The target was a DUF1652 domain-containing protein from Pseudomonas, possibly a single domain of it, and the binder was a 120-residue nanobody. All structures and binding outcomes here were predicted by computer, not measured.

Target sequence: MALNHSEIERLFAKHMPICSCQAKSHDDGTTTLRFTHRDTHDTLTLDAMPDGQLQTERSIQRLCLTLEGEFTSLLARRDAPASRHG

Starting nanobody: DVQLVESGGGLVQAGGSLGLSCAASGTIPGDNTMGWYRQAPGKQREMVATSFYDNAKLYADSAKGRFTISRDNAKNTVYLQMNSLKPEDTAVYYCNYKRASEGLHVDEYWGQGTQVTVSS

Residues are numbered sequentially along each chain, not by an antibody scheme. The starting nanobody lay across a strand, a loop and a helical surface of the target. In CDR2, its Phe52 rested against target Leu46, Met49, Leu63 and Leu67, while its Lys57 paired backbones with target Asp47. In CDR3, its Lys98 formed a salt bridge with target Glu70. Each round mutated the best design so far, called the parent.

## Round 1

D54Y replaced a CDR2 aspartate that touched target Pro50 and hydrogen-bonded to Gln53, and G103Y replaced a CDR3 glycine that grazed target Leu65. The pair was predicted to improve binding and became the parent. Tyr54 lay against Pro50 and Gln53 without the hydrogen bond, while Tyr103 found no lasting partner. Nearby CDR3 residues gained contacts with target Arg58 and Arg62, so either a broader surface at 54 or a rearranged loop may have helped.

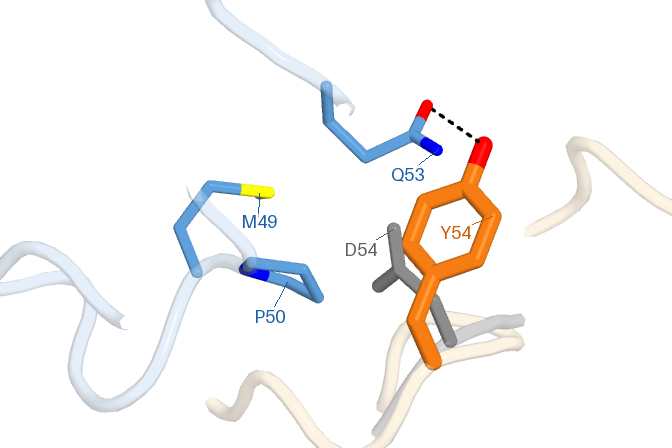
D54Y beside target Met49, Pro50 and Gln53, with the old side chain gray, the new one orange and target residues blue. Here and below, any dashes link polar atoms that lie close in one sampled model; the discussion ignores those that don't recur across predictions.

## Round 2

F52G removed the ring nestled among target Leu46, Met49, Leu63, Thr66 and Leu67, and V106M lengthened a side chain touching target Leu65. Predicted binding was sharply reduced, and the parent was kept. The variant could not be placed reliably. Glycine would leave a hydrophobic patch uncovered, a plausible cause, though the two mutations were not separated.

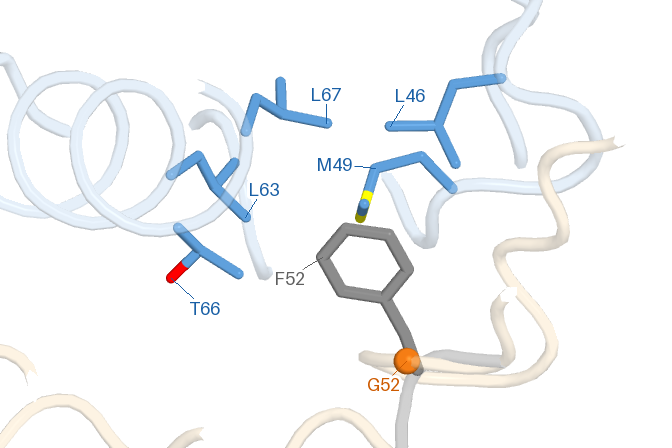
F52G overlaid on the parent's pose, with target Leu46, Met49, Leu63, Thr66 and Leu67.

## Round 3

K98H changed the lysine bonded to target Glu70 and the Thr66 backbone, and A100E changed an alanine that met target Arg62 through packing and a backbone hydrogen bond. Together they were predicted to impair binding and were dropped. The binder shifted, with His98 only brushing Glu70 and Glu100 lying against Thr66. Histidine, shorter and mostly neutral, was probably a poor substitute in the salt bridge.

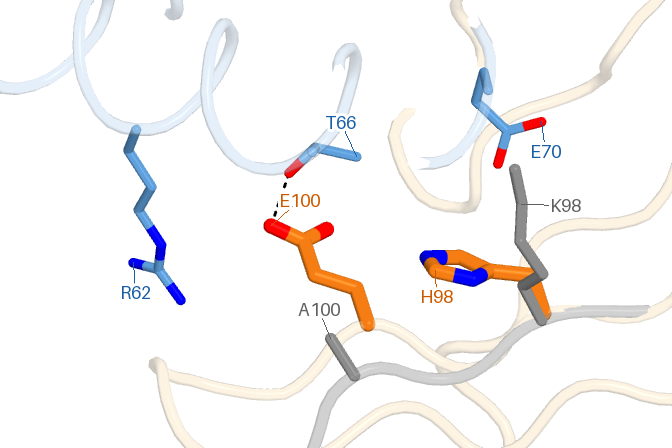
A100E and K98H with target Arg62, Thr66 and Glu70, the parent overlaid on the variant's pose.

## Round 4

A56L enlarged an alanine tucked against target Leu46 and Met49, while K98T replaced the partner of target Glu70. The predicted effect was strongly negative, so neither was retained. No dependable binding mode emerged. Leucine may have crowded a snug site, and threonine could not supply the lysine's charge.

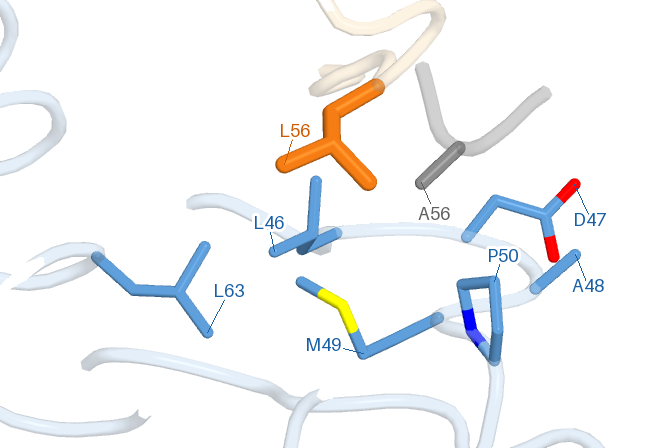
A56L near target Leu46, Asp47, Met49 and Leu63.

## Round 5

D31R reversed a CDR1 charge paired with target Arg62, and S101G altered a residue with a backbone hydrogen bond to the same arginine. These mutations were expected to reduce affinity and were discarded. Arg31 hydrogen-bonded to target Gln53 instead, Gly101 made no stable contact, and binder Thr50 lost its bond to target Glu70. Giving up both links to Arg62 may have outweighed the new bond.

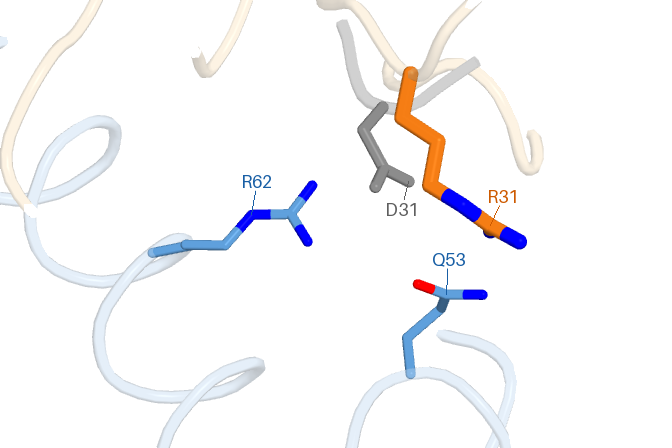
D31R with target Gln53 and Arg62.

## Round 6

A100Y put an aromatic ring on the residue touching target Arg62, and L104I reshaped a leucine lying against target Arg58, Gln61 and Leu65. Predicted binding was improved, giving a new parent. The binder settled differently, with Tyr100 on target Thr66 and Ile104 just reaching Leu65. Binder Tyr59 gained backbone pairing with target Thr45, and binder Asp61 a hydrogen bond to Thr43. This longer attachment to the strand may have offset contacts lost by binder Thr33, Thr50 and Phe52.

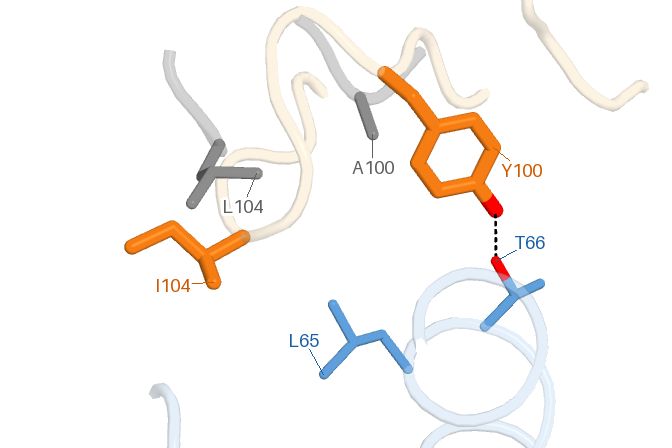
A100Y and L104I with target Leu65 and Thr66, the parent overlaid on the variant's pose.

## Round 7

Y54R, N55K and L58E introduced three charges into CDR2. Tyr54 had covered target Met49, Pro50 and Gln53, Asn55 had skimmed Ala48, and Leu58 had contacted Leu44, Leu46, Leu67 and Glu70. The set was predicted to be highly damaging and was rejected. The variant's position was uncertain, but a glutamate at 58 would seem ill-suited to three leucines and another acid.

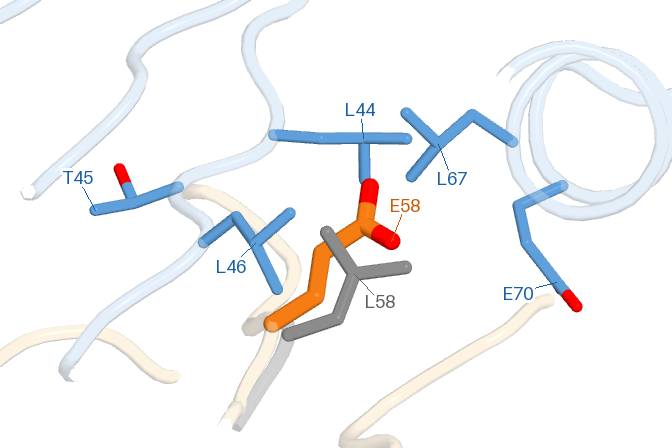
L58E overlaid on the parent's pose, with target Leu44, Leu46, Leu67 and Glu70.

## Round 8

F52G removed the ring now touching target Leu46, Leu63 and Thr66, and Y59L changed the residue paired by its backbone with target Thr45. Predicted binding was greatly reduced, leaving the parent in place. No convincing complex formed in the model. Leucine can make the same backbone bonds as tyrosine, so suspicion fell on the loss of Phe52, shared with round 2.

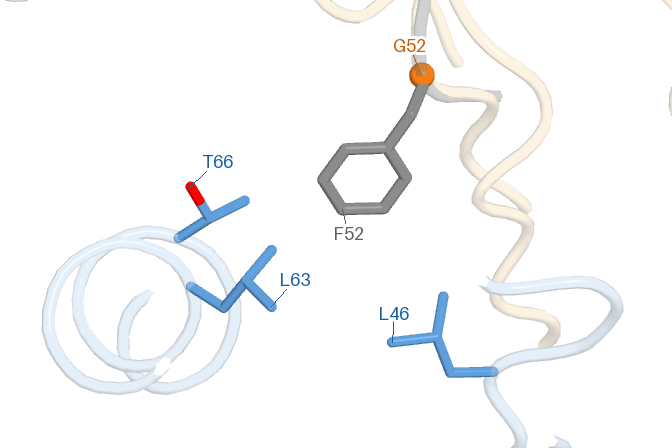
F52G overlaid on the parent's pose, with target Leu46, Leu63 and Thr66.

## Round 9

E102G and Y103G removed adjacent CDR3 side chains, a glutamate with no regular partner and a tyrosine resting on target Arg62. The change was predicted to be advantageous and was carried forward. Gly102 lightly touched Arg62 and Leu65, the Gly103 backbone hydrogen-bonded to target Thr66, and framework Gln44 reached target Arg77. Added flexibility may have let the loop approach the helix.

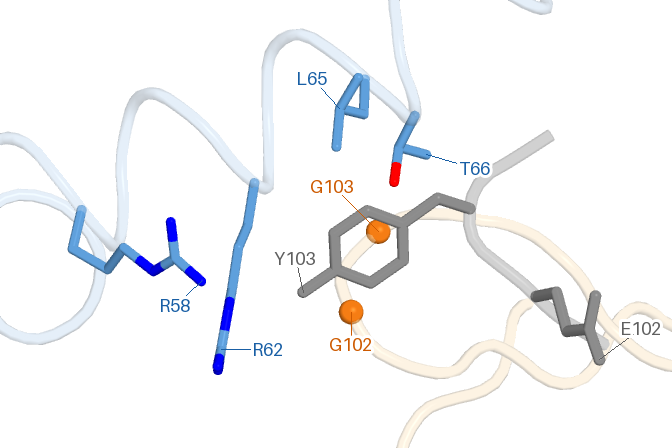
Y103G and E102G with target Arg58, Arg62, Leu65 and Thr66.

## Round 10

Y53F removed the hydroxyl from a CDR2 tyrosine with no consistent target contact, and G103Y restored the ring on the residue bonded to target Thr66. Predicted binding was essentially unchanged, and the parent stayed. Phe53 met Thr66, while Tyr103 lay on Arg62 and kept a backbone hydrogen bond to Thr66. The added contacts brought no clear benefit.

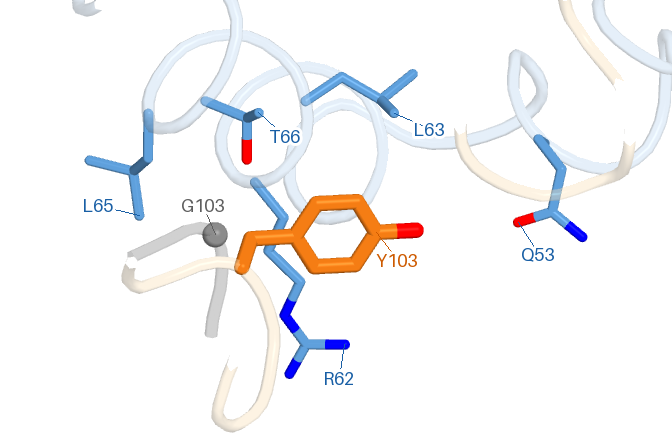
G103Y with target Arg62, Leu63, Leu65 and Thr66.

## Round 11

A56W and L58Y placed aromatic rings where alanine had touched target Met49 and leucine had touched Leu44, Leu46, Leu67 and Glu70. They were predicted to impair binding severely and were not kept. The model found no trustworthy arrangement. As in round 4, excess bulk may have pushed CDR2 off the target strand.

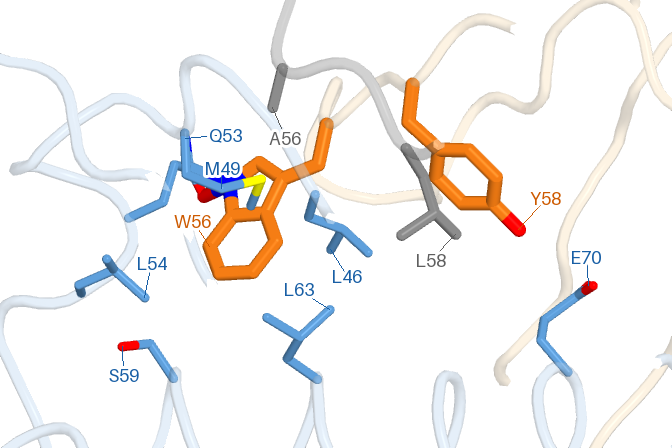
L58Y and A56W with target Leu46, Met49, Leu63 and Glu70.

## Round 12

Y53F and G103Y were repeated alongside R99E. Of the old residues, only Gly103 had a steady contact, with target Thr66. The predicted effect was markedly negative, and the variant was set aside. None of the three new residues held a target contact. R99E was the sole difference from round 10, which implicated it, perhaps through the shape of CDR3, although its contacts offered no explanation.

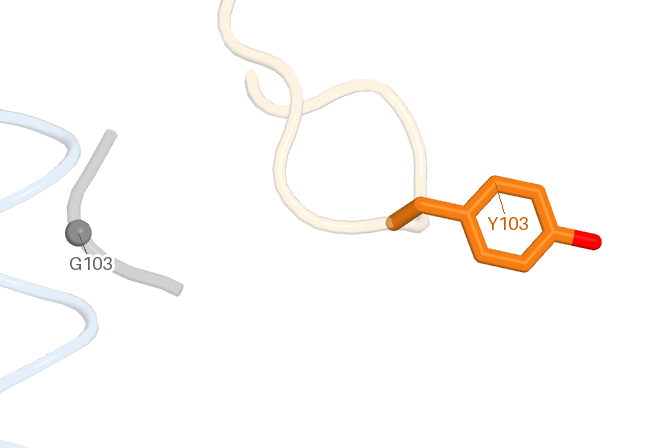
G103Y, the parent overlaid on the variant's pose, with no target residue near enough to draw.

## Round 13

Y54R replaced the ring over target Met49, Pro50 and Gln53, and N55V replaced the asparagine at the edge of target Ala48. The pair was expected to reduce affinity substantially and was dropped. Val55 reached Pro50, but Arg54 had no lasting contact, and binder Gly103 lost a hydrogen bond to target Thr66. A flexible, charged side chain probably covered this largely nonpolar loop less well than a ring.

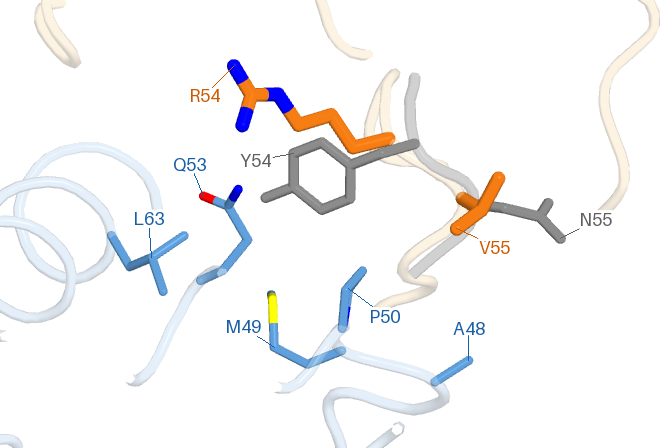
Y54R and N55V with target Ala48, Met49, Pro50 and Gln53.

## Round 14

Y53F and G103Y were combined with D31E. Asp31 and Tyr53 had no steady target partners, while Gly103 was bonded to target Thr66. This combination was expected to enhance affinity and became the parent. Phe53 touched Thr66, Tyr103 lay across target Arg62, Leu63 and Thr66, and binder Tyr54 moved from Pro50 toward Leu63, clustering rings on the helix. Only D31E distinguished this variant from round 10, yet Glu31 made no stable contact, so its contribution was unexplained and possibly indirect.

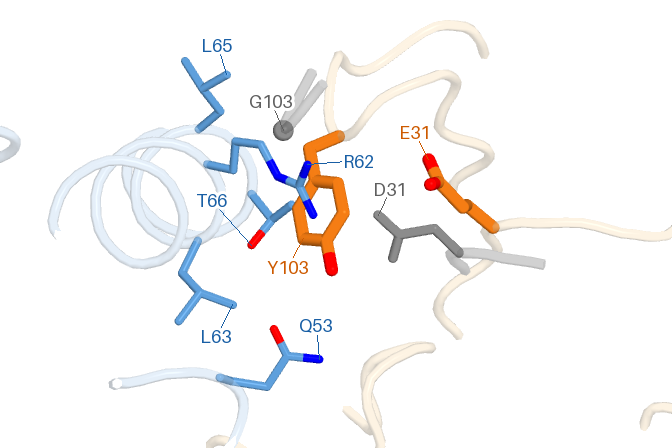
G103Y and D31E with target Gln53, Arg62, Leu63 and Thr66.

## Round 15

F53P and Y103G removed two rings, the first touching target Thr66 and the second Arg62, Leu63 and Thr66. Predicted binding was reduced, so both rings stayed. Pro53 grazed target Met49, Gly103 bonded to the Thr66 backbone, and binder Tyr54 lost its hold on Thr66. A new salt bridge from binder Glu31 to Arg62 apparently did not compensate for the disrupted aromatic cluster.

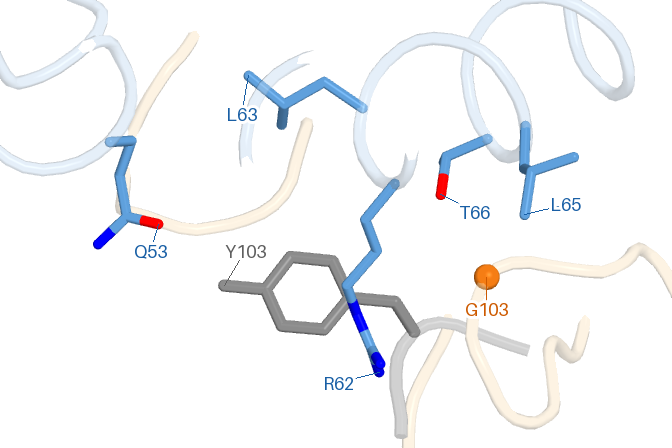
Y103G with target Arg62, Leu63, Leu65 and Thr66.

## Round 16

Y54N shortened the residue that contacted target Met49 and Leu63 and hydrogen-bonded to Thr66, while K57R changed the backbone partner of target Asp47. The mutations were predicted to be very damaging and were rejected. Arg57 preserved the pairing, but Asn54 only brushed Met49, Pro50 and Gln53. Binder Phe53 and Tyr103 also stopped packing against Thr66, suggesting that Tyr54 had supported them.

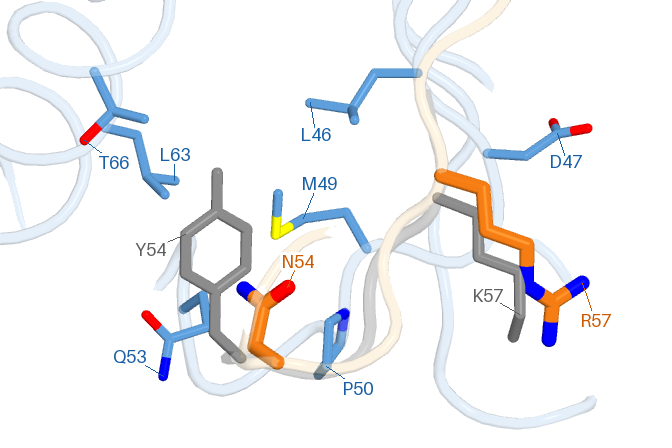
Y54N and K57R with target Asp47, Met49, Pro50, Gln53, Leu63 and Thr66.

## Round 17

Y54S and Y100G removed the tyrosine spanning target Met49, Leu63 and Thr66 and another resting on Thr66. Predicted binding was much reduced, and the parent was retained. The binder moved, Ser54 touched only target Pro50, and Gly100 had no regular contact. Binder Phe52 and Phe53 lost Leu67 and Thr66 respectively, consistent with the rings working as a group.

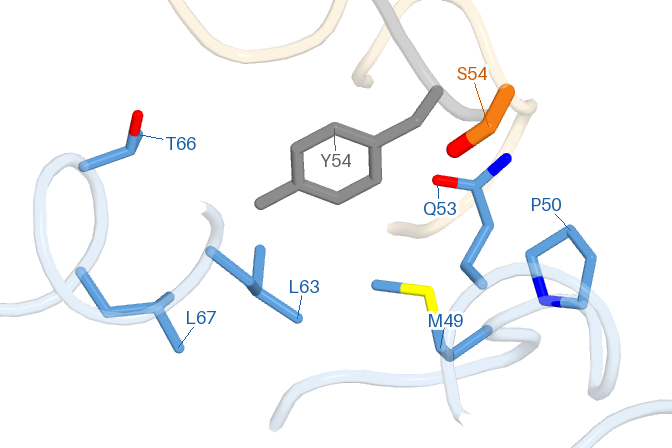
Y54S with target Met49, Pro50, Leu63, Thr66 and Leu67.

## Round 18

Y100F removed the hydroxyl from the ring on target Thr66, and Y103L replaced the ring on Arg62, Leu63 and Thr66. The predicted effect was strongly negative, and neither was adopted. In a shifted complex, Phe100 lay against target Leu65, Leu103 had no stable partner, and binder Phe53 and Tyr54 lost contacts with the helix. Hydrophobicity alone seemed insufficient, though either mutation could have been responsible.

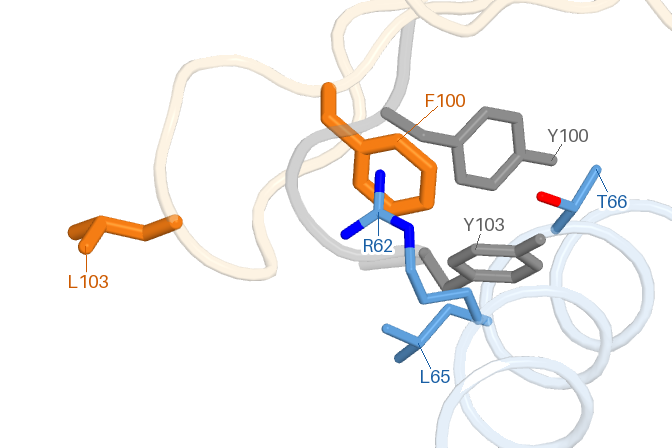
Y103L and Y100F with target Arg62, Leu65 and Thr66, the parent overlaid on the variant's pose.

## The final design

The best design came from round 14 and carried D31E, Y53F, D54Y, A100Y, E102G, G103Y and L104I. Its predicted binding was greatly improved over the start, and its interface was modelled with confidence.

Final nanobody: DVQLVESGGGLVQAGGSLGLSCAASGTIPGENTMGWYRQAPGKQREMVATSFFYNAKLYADSAKGRFTISRDNAKNTVYLQMNSLKPEDTAVYYCNYKRYSGYIHVDEYWGQGTQVTVSS

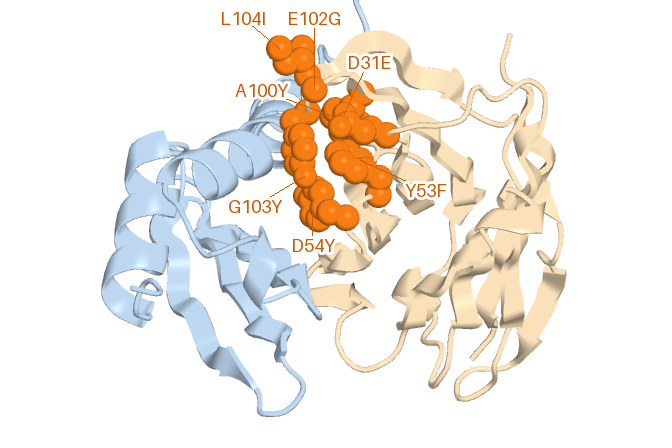
The final complex, target pale blue and binder pale orange, with side chains that differ from the start as orange spheres.

## What the predictions favored

The predictions favored aromatic residues gathered around target Thr66. Binder Phe52 covered the neighboring Leu46 and Leu67, Tyr54 spanned Met49 and Leu63 while hydrogen-bonding to Thr66, and Phe53, Tyr100 and Tyr103 completed the cluster. Position 103 depended on context, since glycine had also served there once position 102 was glycine.

Along the target strand, they favored close backbone pairing of binder residues 57, 59 and 61 with Asp47, Thr45 and Thr43, flanked by a small Ala56 and an aliphatic Leu58. Binder Lys98 and Lys64 supplied positive charges for target Glu70 and Asp47.

The changes to avoid, on these predictions, were glycine at 52, charged or small polar replacements for Tyr54, bulk at 56, charge or a ring at 58, loss of Lys98, and glutamate at 99. Because mutations were always combined, most of these preferences remained inferences rather than isolated effects.